The target is an RsaL-like HTH domain-containing protein from Rhodocyclales.

Target sequence: MARTSRQSHLSPAGLKAMRQQLGRNQRDFWSMFGVSQPLGSRFEKDITPSVPVAMLVWLRTHHKLSDHDLADALEALGIHPSAVNADRLAA

Starting minibinder sequence: MITESEATTPEEYVRYKLHDMLGNEFADATDAELQEMIEAAEARDVDAAYDAVARYHRRVGNHGVTAQELLDHAEELIEIVEEWEALQQ

The predicted pose of the binder on its target:
Amino acid sequence: MARTSRQSHLSPAGLKAMRQQLGRNQRDFWSMFGVSQPLGSRFEKDITPSVPVAMLVWLRTHHKLSDHDLADALEALGIHPSAVNADRLAA
Amino acid sequence: MITESEATTPEEYVRYKLHDMLGNEFADATDAELQEMIEAAEARDVDAAYDAVARYHRRVGNHGVTAQELLDHAEELIEIVEEWEALQQ
């Protein structure tokens, strides 16, 4: 039985807490994973990110990769954080 | 800056949530501007919220904000006020 905080990194509350521990607002944090701020807000409230997104967030919040690693990957893929927020969540 | 649990007014809660979501983008909003945003959100009037956000960005000189960002901000304001109201149950 897990006896530590039940705030898992995959739960909405766990994701919020880990992001806040890094001192990042939603827009800056989630855009590094190709996730718009509104979609990231939903992940912190009432929907579950896909496994690939959850894995990247876990790796980042456990210091297994850096913001530089994520920025390098986004640049190599031609994905700009501002475009993430302009395009992905017209909803 | 207060935390989410320390907010005692909708104004404090909205300022906290906007900072947590968007950083300092709304840090220069006056109390009057914030009140316009909150009143629109309380009414669930997305057009009024959009216009209040647009007036704020125009006043502070943020001419790069897109219409989609303004709409997103307006919808987020409504959700934030809904969350605040749910917490007051």

Every structure and effect described here comes from computational prediction rather than measurement.

The first mutant, D20E, alters the binder's Asp20, which forms a salt bridge with the target's Arg19 and hydrogen-bonds to Gln20 and the Gln26 backbone. Against the starting design, predicted binding is much weaker. Glutamate keeps these bonds, though the binder's Met21 stops resting against Gln26. The contacts hardly explain the loss; the longer side chain may fit poorly.

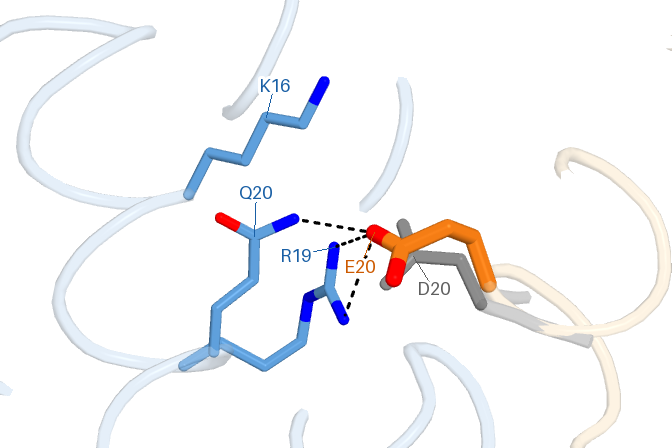
D20E near the target's Lys16, Arg19 and Gln20, with the old side chain gray, the new one orange and target residues blue. Each close-up shows one of several predicted models, with close polar atoms joined by dashes; only those that persist from model to model count as bonds in the text.

Consider E25I, H63P and E83D together. The binder's Glu25 pairs with the target's Arg27, His63 has no steady partner, and Glu83 pairs with Lys45. Predicted affinity rises above that of the start. Ile25 lies against Arg27, Pro63 makes no lasting contact, and Asp83 keeps the salt bridge. In binder helix 4, Glu69 now reaches Arg27 and Ala86, and Asp72 meets Pro38. This broader contact may explain the gain, and all three changes carry forward.

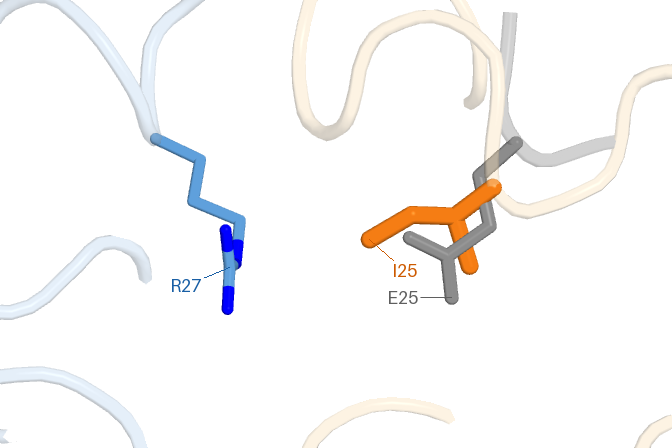
E25I beside the target's Arg27.

D20T puts threonine in place of the aspartate paired with the target's Arg19. Should it be made, recognition is expected to deteriorate sharply from the best design so far. No reliable bound structure emerges, plausibly because threonine cannot supply the salt bridge.

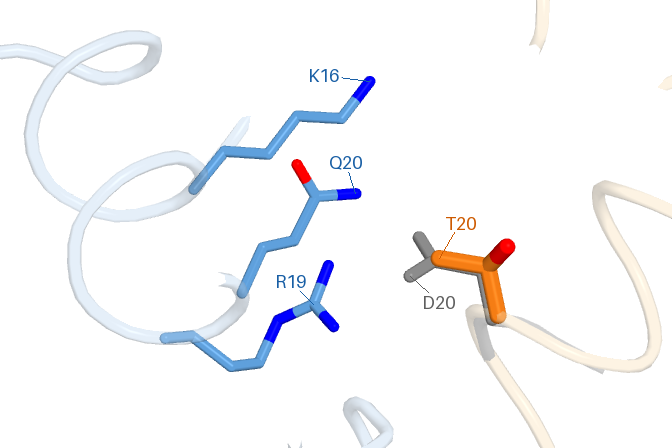
D20T, overlaid on the earlier pose, with the target's Lys16, Arg19 and Gln20.

Next come I25V, T66E and D83W, at binder residues that touch the target's Arg27, Ala86 and Lys45, respectively. Versus the best design so far, modelled binding is far weaker. Val25 and Glu66 have no steady partners, Trp83 only grazes Ser41 and Lys45, and the binder's Gln68 leaves Arg88. Any of these losses could contribute.

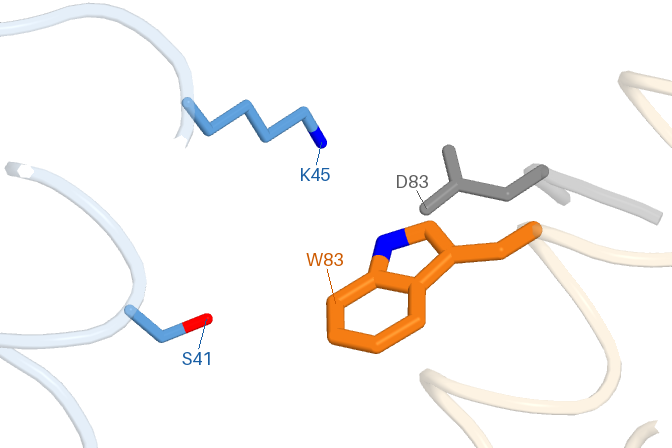
D83W with the target's Ser41 and Lys45.

Take L22K, in binder helix 1, where leucine rests against the target's Arg27 and Gln37. Computed affinity falls steeply, and the binder's placement becomes uncertain. Lysine probably suffers from bringing a positive charge beside Arg27.

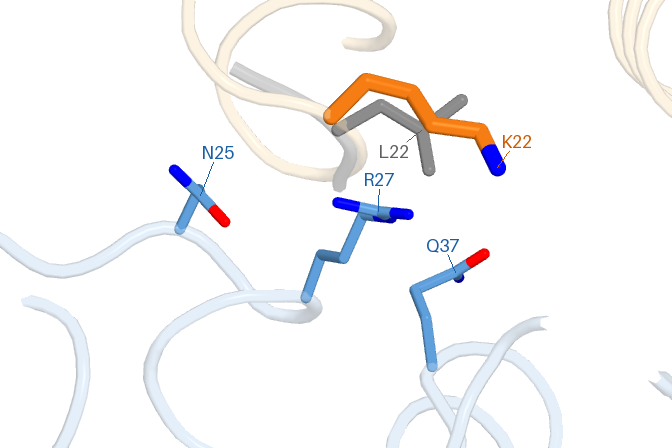
L22K among the target's Asn25, Arg27 and Gln37.

D20N and E69R replace the binder's acidic partners for the target's Arg19 and Arg27. With both made, recognition is predicted to worsen greatly. The complex cannot be modelled reliably. Neither new residue can form a salt bridge with arginine, so either could be responsible.

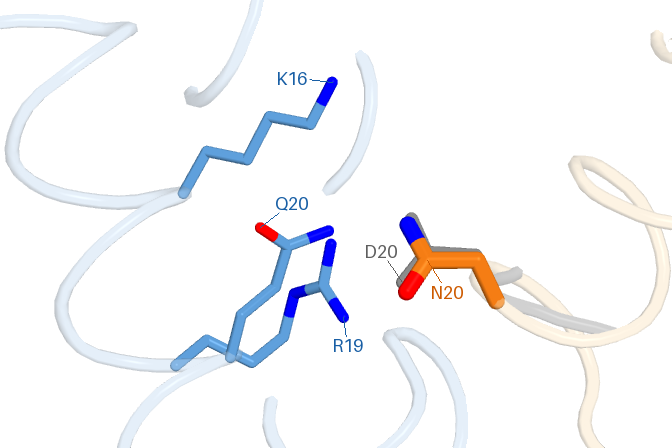
D20N, overlaid on the earlier pose, with the target's Lys16, Arg19 and Gln20.

The next mutant combines G23D, I25D and E69R. The binder's Gly23 brushes the target's Asn25, Ile25 touches Arg27, and Glu69 contacts Arg27 and Ala86. Compared with the best design so far, predicted binding is much weaker. Asp25 gains a salt bridge to Arg27, but Asp23 sits near the target's Asp28 and Arg69 near Arg27. Repulsion between like charges may outweigh the new pairing.

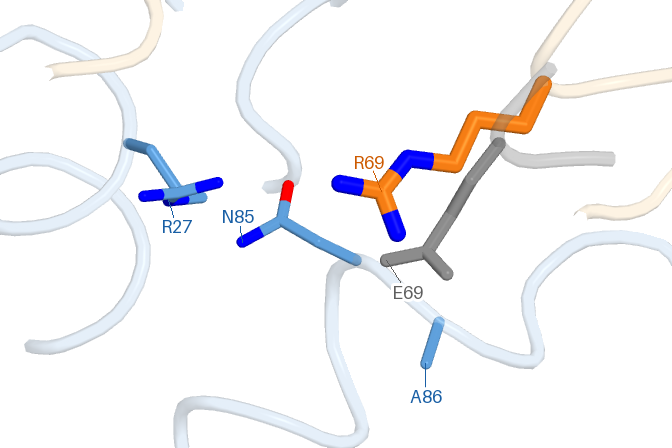
E69R with the target's Arg27, Asn85 and Ala86.

Consider K17E, which reverses the charge of a binder lysine close to the target's Lys16. Predicted affinity is neither appreciably raised nor lowered. Glu17 makes only glancing contact with Lys16, and the binder's Tyr16 loses its hydrogen bond to Gln20. Relieving this repulsion apparently offers little net benefit, and Lys17 stays.

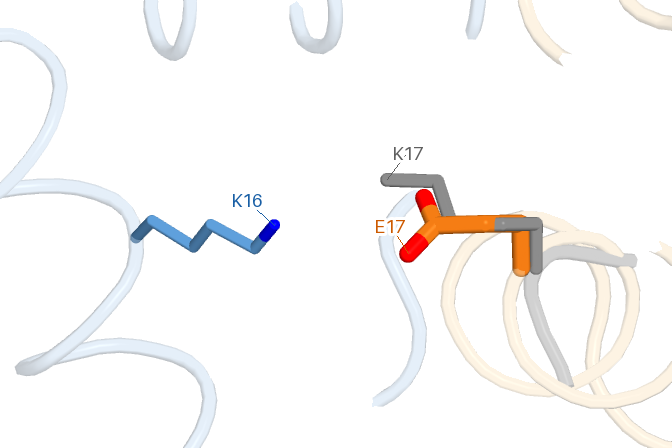
K17E beside the target's Lys16.

L22Y returns to the leucine lying against the target's Arg27 and Gln37. Should it be made, recognition is expected to improve. Tyr22 keeps both contacts and adds a hydrogen bond to Gln37, which the binder's Glu76 now also lies against. An uncharged ring with a polar tip seems to suit this surface, and the mutant becomes the best design so far.

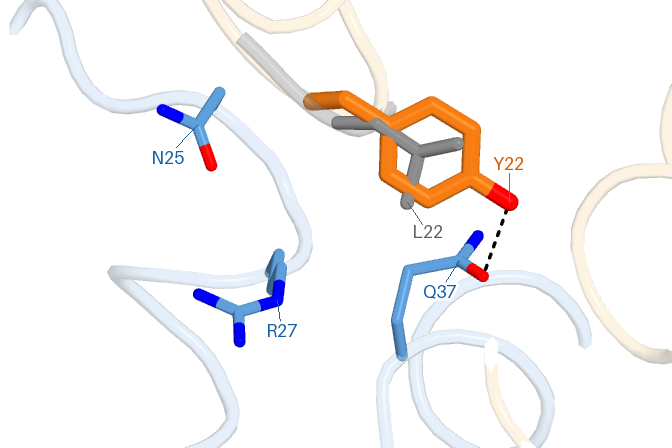
L22Y among the target's Asn25, Arg27 and Gln37.

Q68R and D83E alter helix 4, where the binder's Gln68 touches the target's Arg88 and Asp83 pairs with Lys45. Against the best design so far, computed binding is far weaker, with no dependable bound arrangement. Glu83 formed that salt bridge in the starting design, so suspicion falls on placing arginine beside Arg88, though neither change is tested alone.

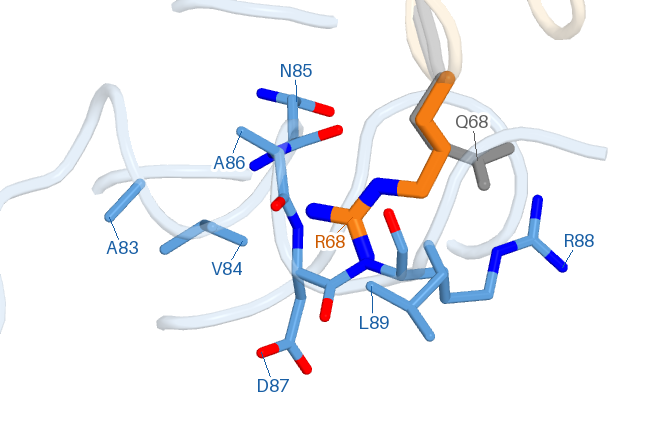
Q68R, overlaid on the earlier pose, with the target's Ala83 through Leu89.

Now take E4Y with D20N. The binder's Glu4 and Asp20 form salt bridges with the target's Lys16 and Arg19, respectively. Predicted affinity is greatly lowered, and how the binder would sit is unclear. Both acidic groups are gone, so the result fits a need for Asp20 without isolating it.

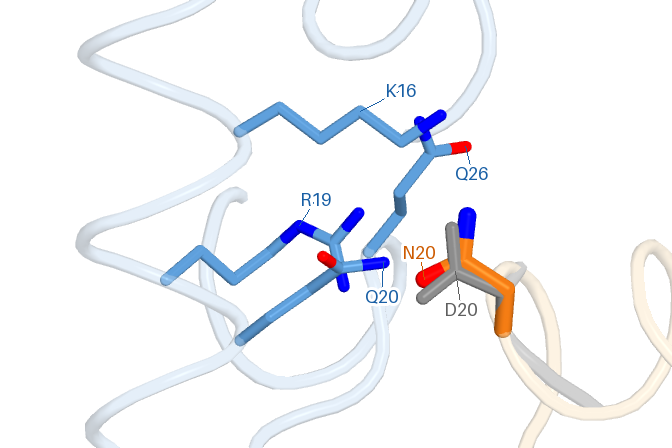
D20N, overlaid on the earlier pose, with the target's Lys16, Arg19, Gln20 and Gln26.

Q68M and D72E change two binder residues facing the target's Arg88: Gln68 touches it, while Asp72 forms a salt bridge with it and contacts Pro38. If both are made, modelled recognition deteriorates markedly. Met68 touches Ala86 and Arg88, and Glu72 still reaches Pro38 and Arg88, but the salt bridge disappears. The binder's Thr66 and Glu69 also leave Ala86 and Asn85, respectively, suggesting that this patch needs a precise fit.

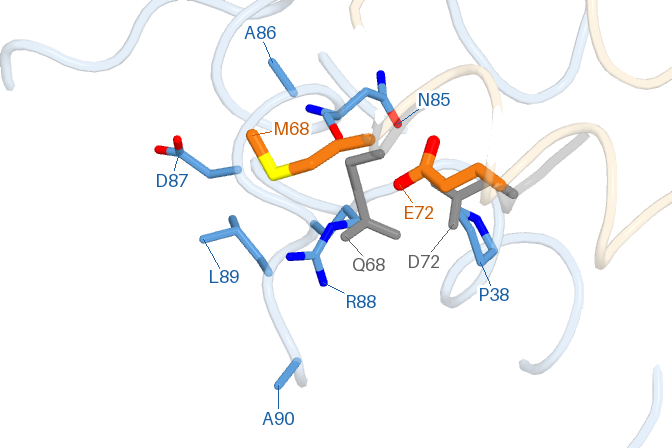
D72E and Q68M with the target's Pro38 and Asn85 through Ala90.

M21Q replaces a binder methionine whose backbone hydrogen-bonds to the backbone of the target's Gln26 and Arg27. Versus the best design so far, predicted binding is much weaker. Gln21 retains those bonds and adds contact with Gln26, while the binder's Glu76 loses a hydrogen bond to Gln37. This only partly explains the drop; methionine's hydrophobic side chain may help hold the local structure.

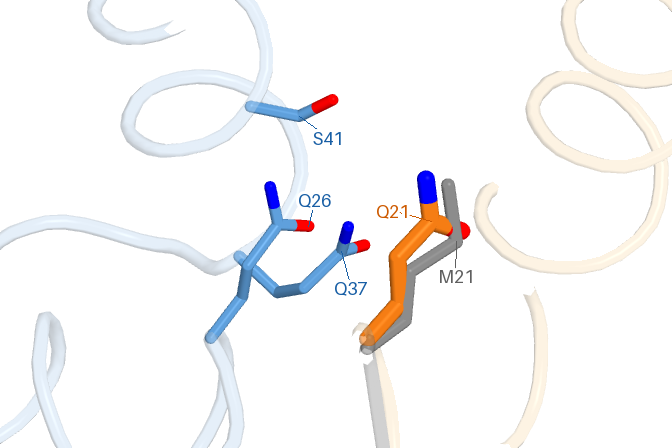
M21Q with the target's Gln26, Gln37 and Ser41.

Consider E4Q and E76S. The binder's Glu4 pairs with the target's Lys16, and Glu76 lies against Gln37 and hydrogen-bonds to it. Computed affinity drops substantially. Gln4 finds no lasting partner and Ser76 scarcely reaches Gln37, so the lost charge pair, the shorter reach or both may be responsible.

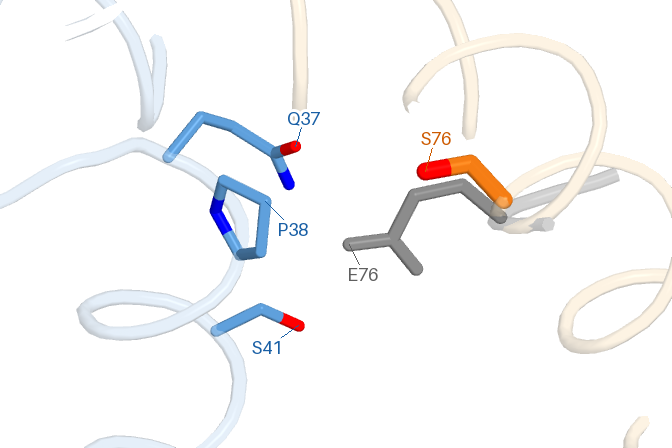
E76S with the target's Gln37, Pro38 and Ser41.

I25Q and E76Q replace the binder's Ile25, by now only grazing the target's Arg27, and Glu76, which bonds to Gln37. Should both be made, recognition is predicted to improve. Gln25 also just grazes Arg27, and Gln76 preserves both the hydrogen bond and the packing, so the contacts leave the gain unexplained. Both changes carry forward.

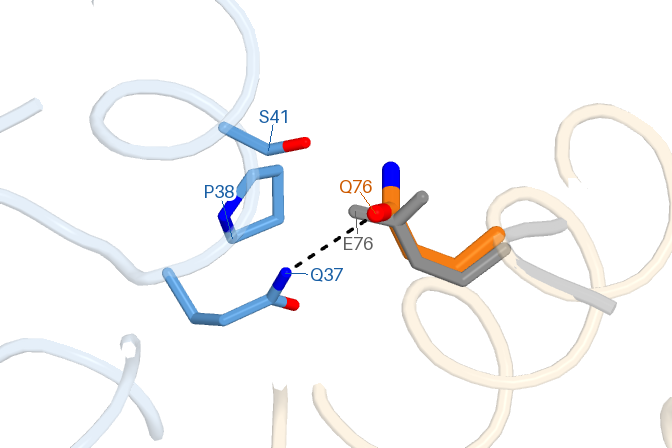
E76Q with the target's Gln37, Pro38 and Ser41.

E4T, Y16R and Y22K come together. The binder's Glu4 pairs with the target's Lys16, Tyr16 hydrogen-bonds to Gln20, and Tyr22 engages Arg27 and Gln37. Against the best design so far, predicted binding is far weaker, and no trustworthy complex emerges. Removing an acid and adding two positive charges probably suits this basic surface poorly, in line with L22K.

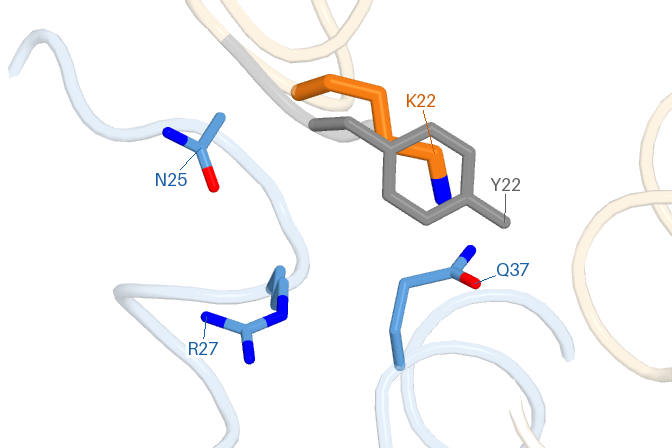
Y22K, overlaid on the earlier pose, with the target's Asn25, Arg27 and Gln37.

The best design overall carries L22Y, E25Q, H63P, E76Q and E83D. Its interface is modelled with confidence, and it is predicted to bind much more strongly than the start.

Final sequence: MITESEATTPEEYVRYKLHDMYGNQFADATDAELQEMIEAAEARDVDAAYDAVARYHRRVGNPGVTAQELLDHAEQLIEIVEDWEALQQ

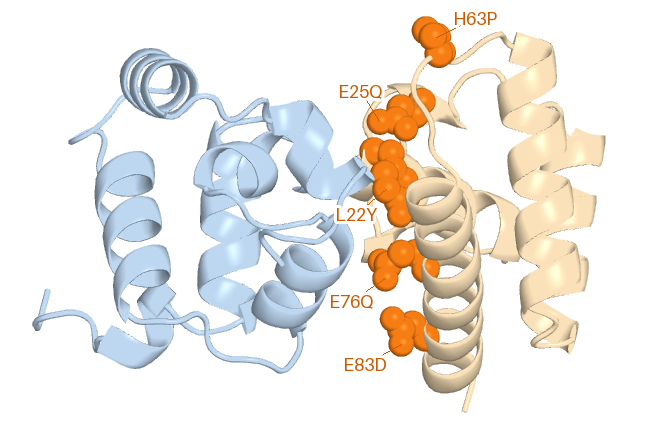
The final complex, with the target pale blue, the binder pale orange and side chains that differ from the start as orange spheres.

For this target, the predictions favor a binder that meets basic residues with well-placed acids. In helix 1, they favor Asp20 at the target's Arg19, where even glutamate fares poorly, Met21 beside Gln26, and tyrosine at position 22 against Arg27 and Gln37.

With less certainty, because they come from combined changes, the predictions support four more salt bridges from binder to target: Glu4 to Lys16, Glu69 to Arg27, Asp72 to Arg88 and Asp83 to Lys45. They also favor keeping uncharged Gln68 near the target's Arg88 and a side chain at binder position 76, such as glutamine, long enough to hydrogen-bond to Gln37. They disfavor new positive charges near the target's Arg27 or Arg88, and removing or lengthening the aspartates that face its arginines.